The binder covers a helical surface of SarZ, an HTH-type transcriptional regulator from Bacillota, where phenylalanine, leucine and methionine side chains lie among charged and polar ones. All structures here are computed predictions, and each outcome is a calculated assessment of the modelled interface, with nothing measured.

Target sequence: MEPYDPLKLENQICFPLYALSREVIKLYTPILDKIGLTYTQYIVMLVMWENETILFKDLATTLHLDSGTLTAVVKKLERSGWVTKNRTLQDDRSVEVKLTQQGVEAKKDAVEIPQRLFANFEGDLDELMQLKLLLDKTLEKLNQTKRVADRKEERNGFL

Starting minibinder, 63 residues: HRFPRSIFEGMSDAEAFYGSLRAYRKAYRRLGPLADTPEGDRASIEAAKRFVREYNEYKREQQ

Predicted starting complex, target first:
Amino acid sequence: MEPYDPLKLENQICFPLYALSREVIKLYTPILDKIGLTYTQYIVMLVMWENETILFKDLATTLHLDSGTLTAVVKKLERSGWVTKNRTLQDDRSVEVKLTQQGVEAKKDAVEIPQRLFANFEGDLDELMQLKLLLDKTLEKLNQTKRVADRKEERNGFL
Amino acid sequence: HRFPRSIFEGMSDAEAFYGSLRAYRKAYRRLGPLADTPEGDRASIEAAKRFVREYNEYKREQQ
């Protein structure tokens, strides 16, 4: 048994996830620049184009973003006229993000982006499909582990 | 169980990718409470794999 195998970069599970995240964002940059979006703004808009209106907290949960990061991104989108951010009528402490008419129209400029990115993944469709499904499952498992840990800390929080 | 061959006519690889994900989600929904078991997960993945396999077979036959 090699005593330092666990420390070899080639053996790391997490490093390729980190590297892929950065490389994918680089692929998006030249495409998104044409419509004035960063990657994080783009994924917010993907959710908005599907939902039209959503609670801020649900948007953050869906995208796995902390509230500080999401606040900054939504503020930039609001300055661009694509969304509005308002307190809800039912709960003054709840915040709602809503797609504007201009934001709706922007969907037309974005419709080809997934197809252009897809061209960068020349190869086996089966492998790409299985990778997507495995990534989704892994994210769900990590989210379930966090919820269990959070409940355990809540029970022990008075000690 | 085979997909209707007419759905593959004119389909691009990108469209087949999205179609395979729809096949997964349809199988997942059909399983209901059993979907989140190891067996249910394998069945849902198998539906997506079958979609891709049949798409690739259709493409080869069009040569």

Binder helix 1 meets the target through residues including Ala14, Phe17, Leu21 and Tyr24, and helix 2 through Asp41, Ala48, Lys49, Val52 and Tyr55. Each trial is made from, and compared with, the parent, meaning the best design up to that point.

Trial 1 is Asp41→Glu/Lys49→Arg, both in helix 2. Asp41 forms a salt bridge with target Lys137, while Lys49 lies against target Met129 and Gln130. The variant is a better predicted binder and becomes the parent. Glu41 keeps the salt bridge, and Arg49 keeps the lysine's contacts while adding a salt bridge to target Asp126. The longer reach of arginine's guanidinium group plausibly explains the gain, although the two substitutions are not tested separately.

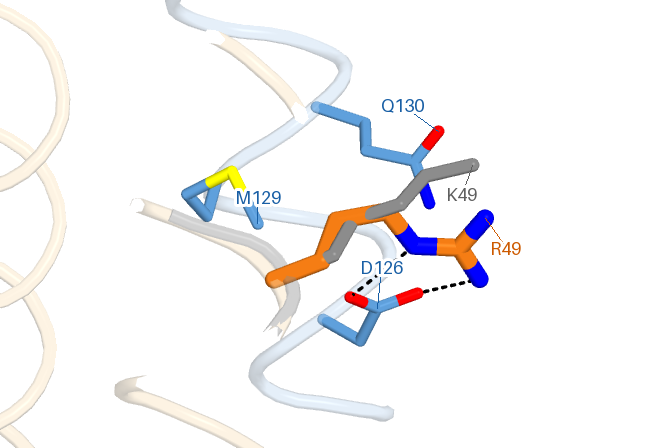
Lys49→Arg beside target Asp126, Met129 and Gln130, with the old side chain gray, the new one orange and target residues blue. Each close-up shows one of several predicted models, with close polar atoms joined by dashes; the text counts only contacts that most of the models share.

Trial 2, Phe17→Leu/Tyr55→Arg, replaces an aromatic residue in each helix. Phe17 contacts target Phe118, Leu125, Leu128, Met129 and Lys132, and Tyr55 also rests on Leu125. This design is expected to be a much weaker binder. It cannot be placed reliably on the target, so its new contacts are unknown. A smaller side chain at 17 and a charge at 55 may both leave the nonpolar patch around target Leu125 poorly covered.

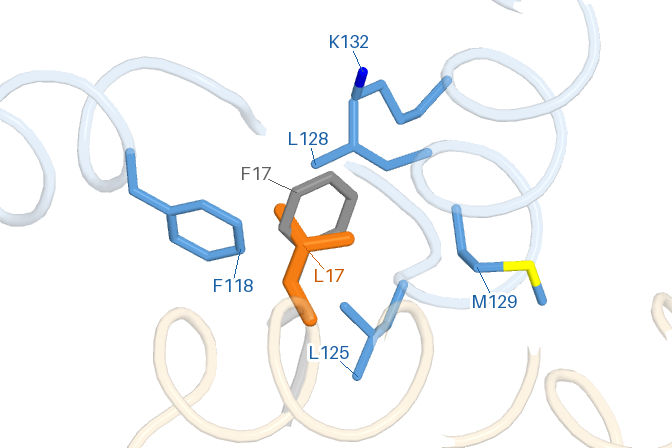
Phe17→Leu, overlaid on the parent's pose, with target Phe118, Leu125, Leu128, Met129 and Lys132.

Trial 3 makes Tyr18→Leu/Tyr24→Lys in helix 1, where Tyr18 grazes target Pro114 and Tyr24 sits against target Leu133. It comes out far behind in the prediction, with no dependable binding arrangement. A flexible, charged lysine is probably a worse partner for Leu133 than an aromatic ring, though removing Tyr18 could also matter.

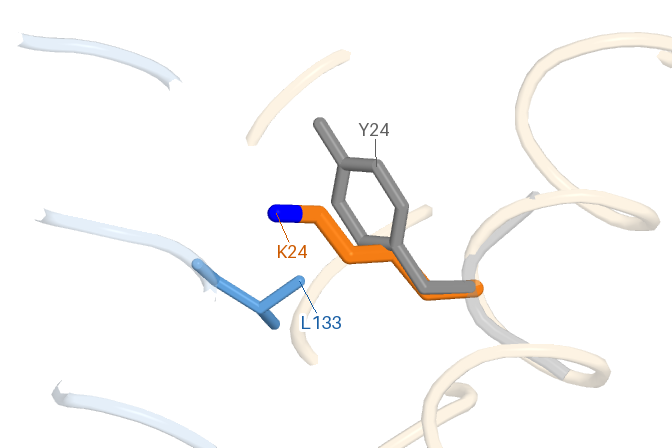
Tyr24→Lys, overlaid on the parent's pose, with target Leu133.

Trial 4 is Asp13→Pro/Ala14→Leu, at adjacent helix 1 positions that both touch target Phe118. The pair is predicted to be beneficial and is carried forward. Pro13 still meets Phe118, and Leu14 extends across target Pro114, Gln115 and Phe118, while binder Phe17 loses its own contact with Phe118. The added contacts suggest that leucine buries surface that alanine's methyl group cannot reach, but proline may contribute too.

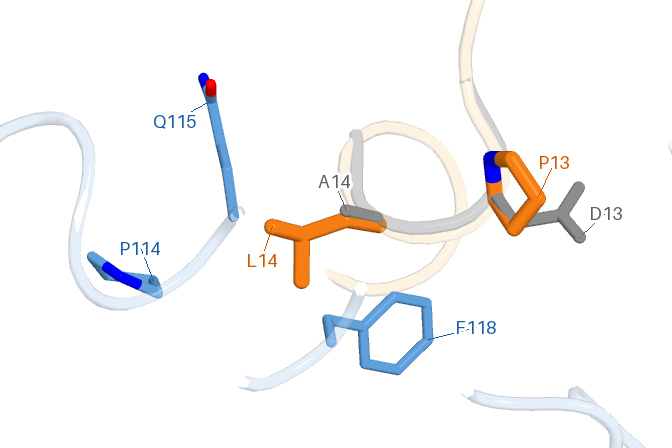
Asp13→Pro/Ala14→Leu with target Pro114, Gln115 and Phe118.

In trial 5, Leu14→Asn/Arg49→His alters the leucine spanning target Pro114, Gln115 and Phe118 and the arginine paired with target Asp126. The result is a far poorer predicted binder. Asn14 touches only Phe118, which binder Phe17 also regains. His49 stays against target Met129 and Gln130 but offers Asp126 a hydrogen bond in place of the salt bridge. Less nonpolar coverage and the loss of a charge pair are both likely costs.

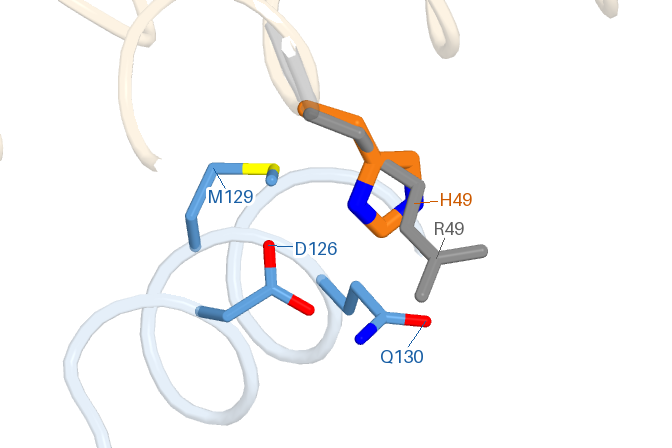
Arg49→His with target Asp126, Met129 and Gln130.

Trial 6 tests Glu41→Asp/Arg49→Trp. In the current parent, Glu41 only brushes target Lys137, whereas Arg49 engages target Asp126, Met129 and Gln130. The substitutions are predicted to be strongly deleterious, and the binder's position becomes uncertain. Tryptophan is bulky and has no positive charge for Asp126, which makes it the likelier cause, since the starting design docks with aspartate at 41.

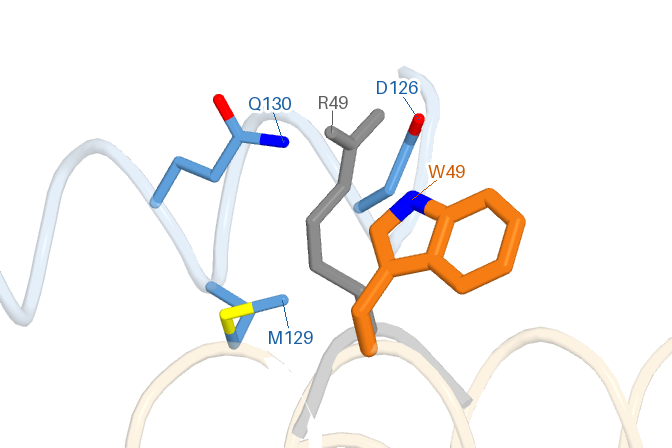
Arg49→Trp with target Asp126, Met129 and Gln130.

Trial 7, Ile45→Arg/Ala47→Glu, puts two charges into helix 2. Ile45 lightly touches target Leu133, and Ala47 has no consistent partner on the target. The variant falls far behind the parent in the prediction. The binder adopts a different pose, in which neither new residue holds a target contact. Arginine may be hard to accommodate beside the nonpolar Leu133, but the contacts do not establish a cause.

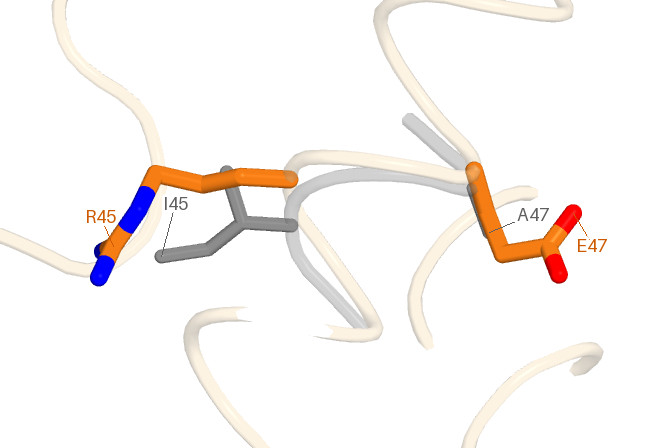
Ile45→Arg/Ala47→Glu, with the parent overlaid on the variant's pose and no target residue near enough to draw.

Trial 8 is Leu14→Val/Leu21→Asp. These helix 1 leucines cover separate target patches: Pro114, Gln115 and Phe118 for the first, Lys132 and Leu133 for the second. Much weaker binding is expected, and no trustworthy complex emerges. Aspartate might seem a match for Lys132, but burying a carboxylate beside Leu133 is probably costly. Valine, meanwhile, is shorter than leucine and less favorable in a helix.

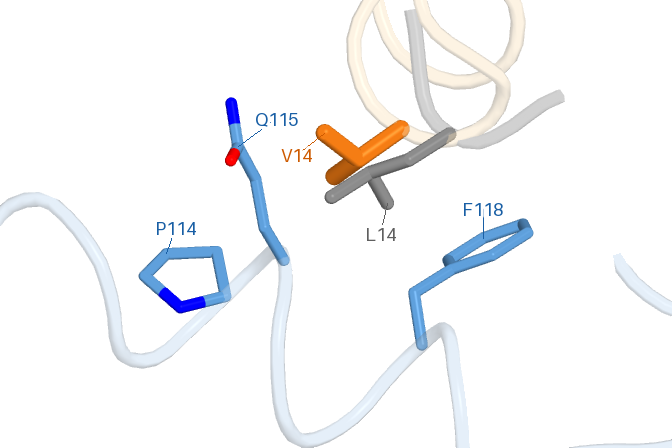
Leu14→Val with target Pro114, Gln115 and Phe118.

Trial 9, Pro13→Met/Phe17→Trp, enlarges two helix 1 residues. Pro13 lies on target Phe118, and Phe17 sits among target Leu125, Leu128, Met129 and Lys132. This is a much poorer predicted binder, whose placement is unresolved. Tryptophan preserves aromatic character, but its double ring may be too large for the space phenylalanine occupies. An effect of methionine cannot be excluded.

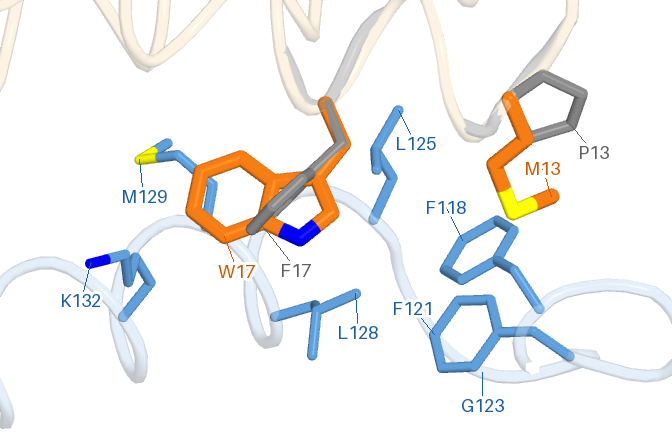
Pro13→Met/Phe17→Trp, overlaid on the parent's pose, with target residues including Phe118, Leu125, Leu128, Met129 and Lys132.

Trial 10 makes Ala48→Phe/Arg49→Lys. Both old residues touch target Met129, and Arg49 also reaches target Asp126 and Gln130. The pair is predicted to be highly deleterious, leaving no reliable interface to inspect. Lysine at 49 is compatible with docking in the starting design, although it lacks the salt bridge there. This suggests an additional problem at 48, where a phenyl ring may crowd Met129.

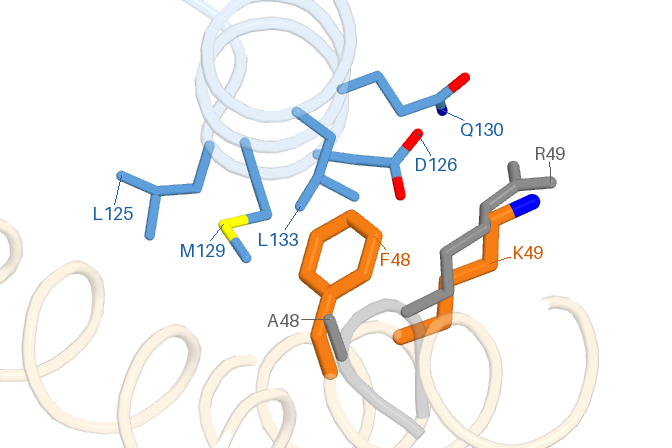
Ala48→Phe/Arg49→Lys with target Leu125, Asp126, Met129, Gln130 and Leu133.

In trial 11, Leu21→Val/Arg49→Tyr changes the helix 1 contact with target Lys132 and Leu133 and the helix 2 salt bridge to target Asp126. The design comes out far behind in the prediction, without a well-defined pose. Valine may fall short of the surface that leucine covers, and tyrosine, though able to form hydrogen bonds, cannot replace arginine's charge.

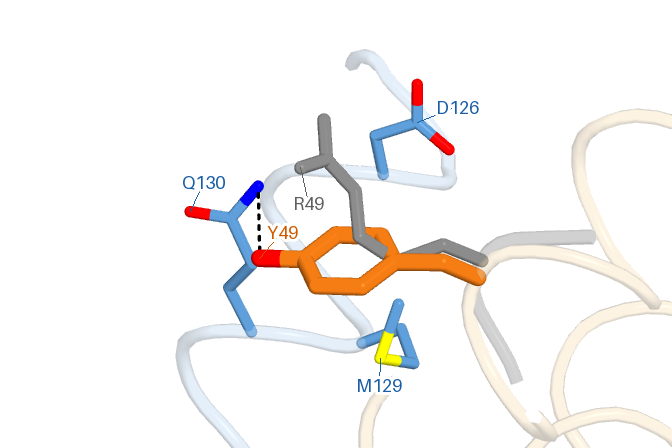
Arg49→Tyr with target Asp126, Met129 and Gln130.

Trial 12 is Pro13→Asp/Tyr28→Arg, toward opposite ends of helix 1. Pro13 contacts target Phe118, while Tyr28 makes no lasting target contact. The variant is expected to be a stronger binder and becomes the parent. Asp13, the starting residue, keeps the Phe118 contact, and Arg28 lies near target Lys137. Two nearby positive charges would ordinarily repel, so the contacts do not explain this gain.

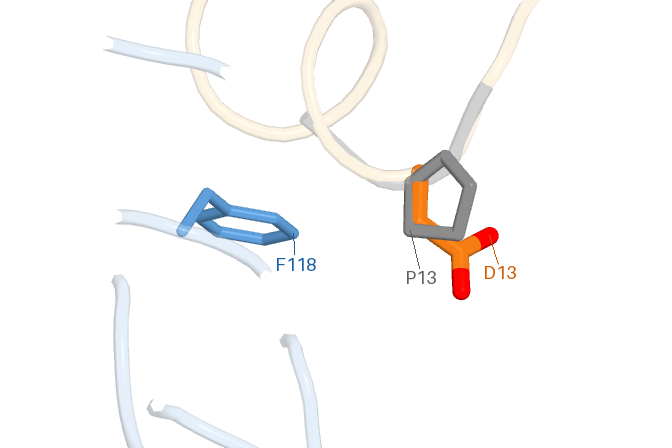
Pro13→Asp with target Phe118.

Trial 13 tests Asp13→Ile/Tyr55→Arg, whose old residues rest on target Phe118 and Leu125 respectively. A far poorer predicted binder results. The pose shifts: Ile13 only grazes Leu125, Arg55 has no stable target contact, and binder Arg28 is no longer near target Lys137. Arg55 also appears in trial 2, which supports a preference for an uncharged ring beside Leu125, although neither trial isolates it.

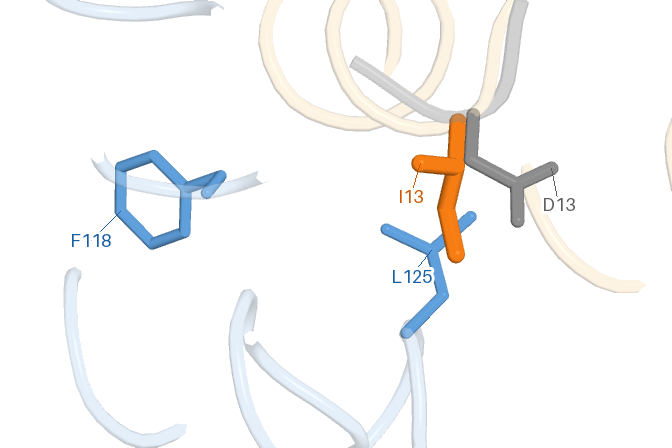
Asp13→Ile with target Phe118 and Leu125.

Trial 14 is Ala16→Met/Arg49→Asn. Ala16, in helix 1, makes a glancing contact with target Leu125, and Arg49 bridges to target Asp126 while lying along Met129 and Gln130. The combination is predicted to be strongly deleterious, and the model cannot settle on a binding mode. Short, neutral asparagine is unlikely to reproduce arginine's interactions, and methionine may need more room than position 16 allows.

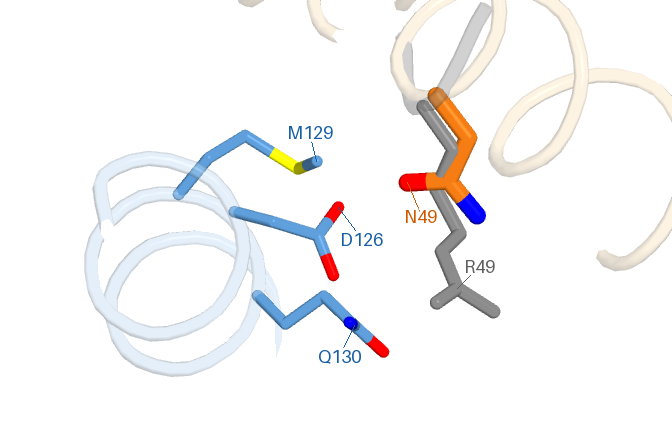
Arg49→Asn, overlaid on the parent's pose, with target Asp126, Met129 and Gln130.

Trial 15, Arg22→Asp/Lys26→Glu, reverses two helix 1 charges, neither of which is in regular contact with the target. The variant is expected to be a much weaker binder, and its docking is uncertain. Direct contacts offer no explanation. The reversals might disturb the binder's own fold or its longer-range electrostatics.

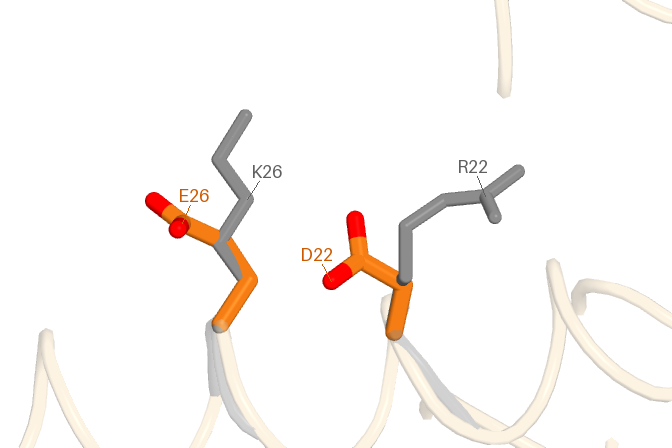
Arg22→Asp/Lys26→Glu, overlaid on the parent's pose, with no target residue near enough to draw.

Trial 16 makes Phe17→Leu/Arg49→Ile. In this parent Phe17 again touches target Phe118 as well as Leu125, Leu128, Met129 and Lys132, and Arg49 pairs with target Asp126. The prediction puts the variant far behind and gives it no credible placement. Both replacements are hydrophobic, but leucine probably fills less of the ring's site, and isoleucine cannot form a salt bridge.

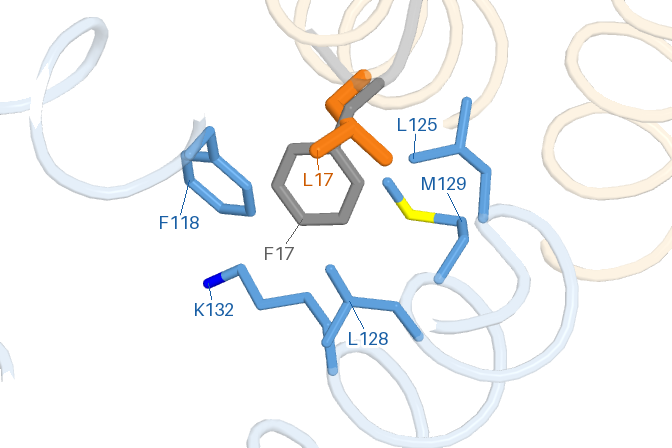
Phe17→Leu with target Phe118, Leu125, Leu128, Met129 and Lys132.

Trial 17 is Leu14→Ala/Arg25→Lys in helix 1. Leu14 covers target Pro114, Gln115 and Phe118, whereas Arg25 has no persistent target partner. The design is a poorer predicted binder. Ala14 retains only Phe118, binder Leu21 loses target Leu133, and binder Arg28 is no longer close to target Lys137. The contact changes at 14 reverse those of trial 4, strengthening the inference that leucine's reach is useful, though Lys25 may share responsibility.

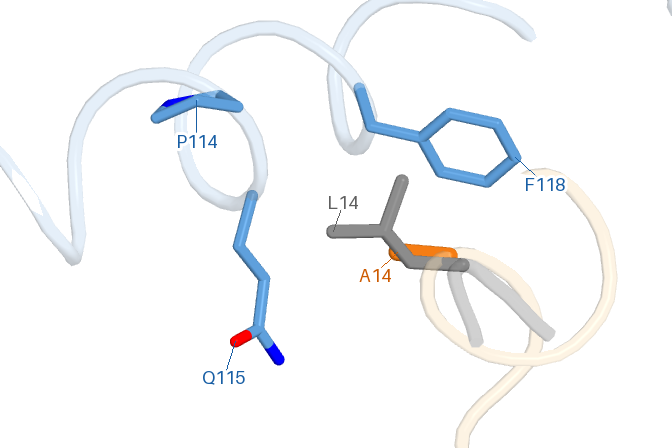
Leu14→Ala with target Pro114, Gln115 and Phe118.

Trial 18, Ser20→Lys/Glu41→Arg, places a positive residue in each helix. Ser20 just reaches target Met129, and Glu41 has marginal contact with target Lys137. The substitutions are predicted to be highly deleterious, with no clear docking position. Lys20 may crowd Met129 and Arg41 may repel Lys137, although the parent's Arg28 shows that a like charge near that lysine can be tolerated.

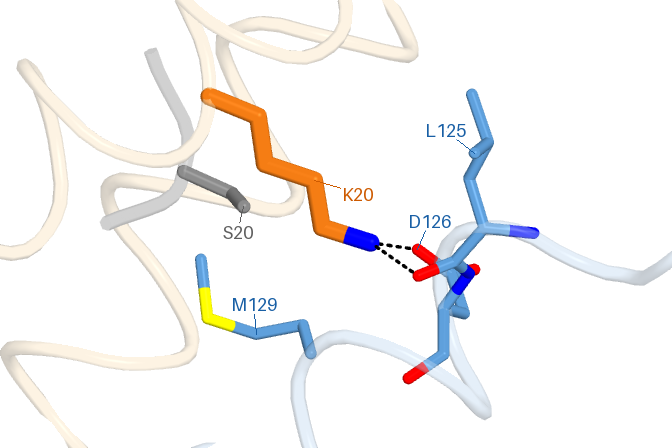
Ser20→Lys with target Leu125, Asp126 and Met129.

Trial 19 tests Asp13→Asn/Glu41→Asp, neutralizing the residue on target Phe118 and shortening the one that skims target Lys137. It comes out far behind in the prediction. The binder shifts, leaving Asn13 with only a faint contact to target Leu125. Asp41 forms a salt bridge with Lys137, and binder Arg28 is no longer near that lysine. Both electrostatic changes look favorable, so the altered fit presumably outweighs them.

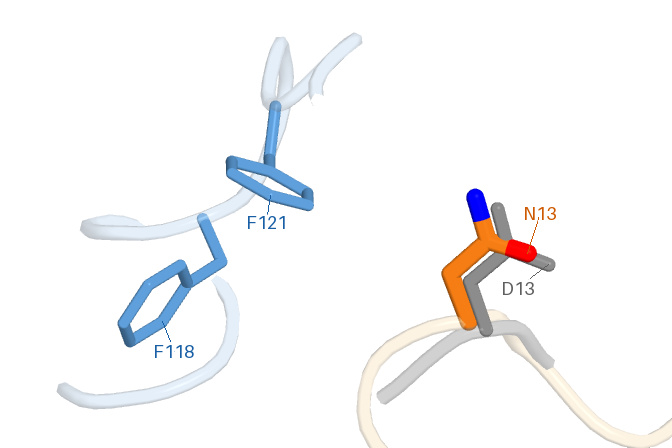
Asp13→Asn with target Phe118 and Phe121.

The best design overall is the variant from trial 12. It carries Ala14→Leu/Tyr28→Arg/Asp41→Glu/Lys49→Arg relative to the start, position 13 having returned to aspartate. It is a far better predicted binder than the starting design, and its interface is modelled with confidence.

Final sequence: HRFPRSIFEGMSDLEAFYGSLRAYRKARRRLGPLADTPEGERASIEAARRFVREYNEYKREQQ

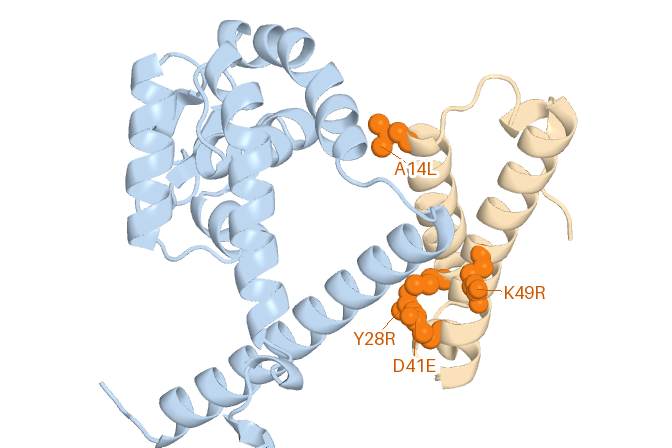
The final complex, with the target pale blue, the binder pale orange and side chains that differ from the start as orange spheres.

Against this face of SarZ, the predictions favor closely fitted hydrophobic side chains together with a salt bridge to target Asp126. Because the substitutions come in pairs, preferences at single positions remain inferences. On binder helix 1, they point to leucine at 14 for target Pro114, Gln115 and Phe118, phenylalanine at 17 for the patch around target Leu125, Leu128 and Met129, and Leu21 and Tyr24 for target Leu133. On helix 2, they favor a small residue at 48 against target Met129, arginine at 49 for Asp126, and tyrosine at 55 over target Leu125, alongside binder Val52, which is never varied. Binder Asp13, Arg28 and Glu41 belong to the best combination, but their roles are less clear.

The predictions disfavor shrinking the leucines at 14 and 21, resizing the ring at 17, putting charges in place of nonpolar contacts, adding bulk at 16, 20 or 48, and replacing Arg49. They also argue against reversing the charges of binder Arg22 and Lys26 together, even though neither holds a contact with the target.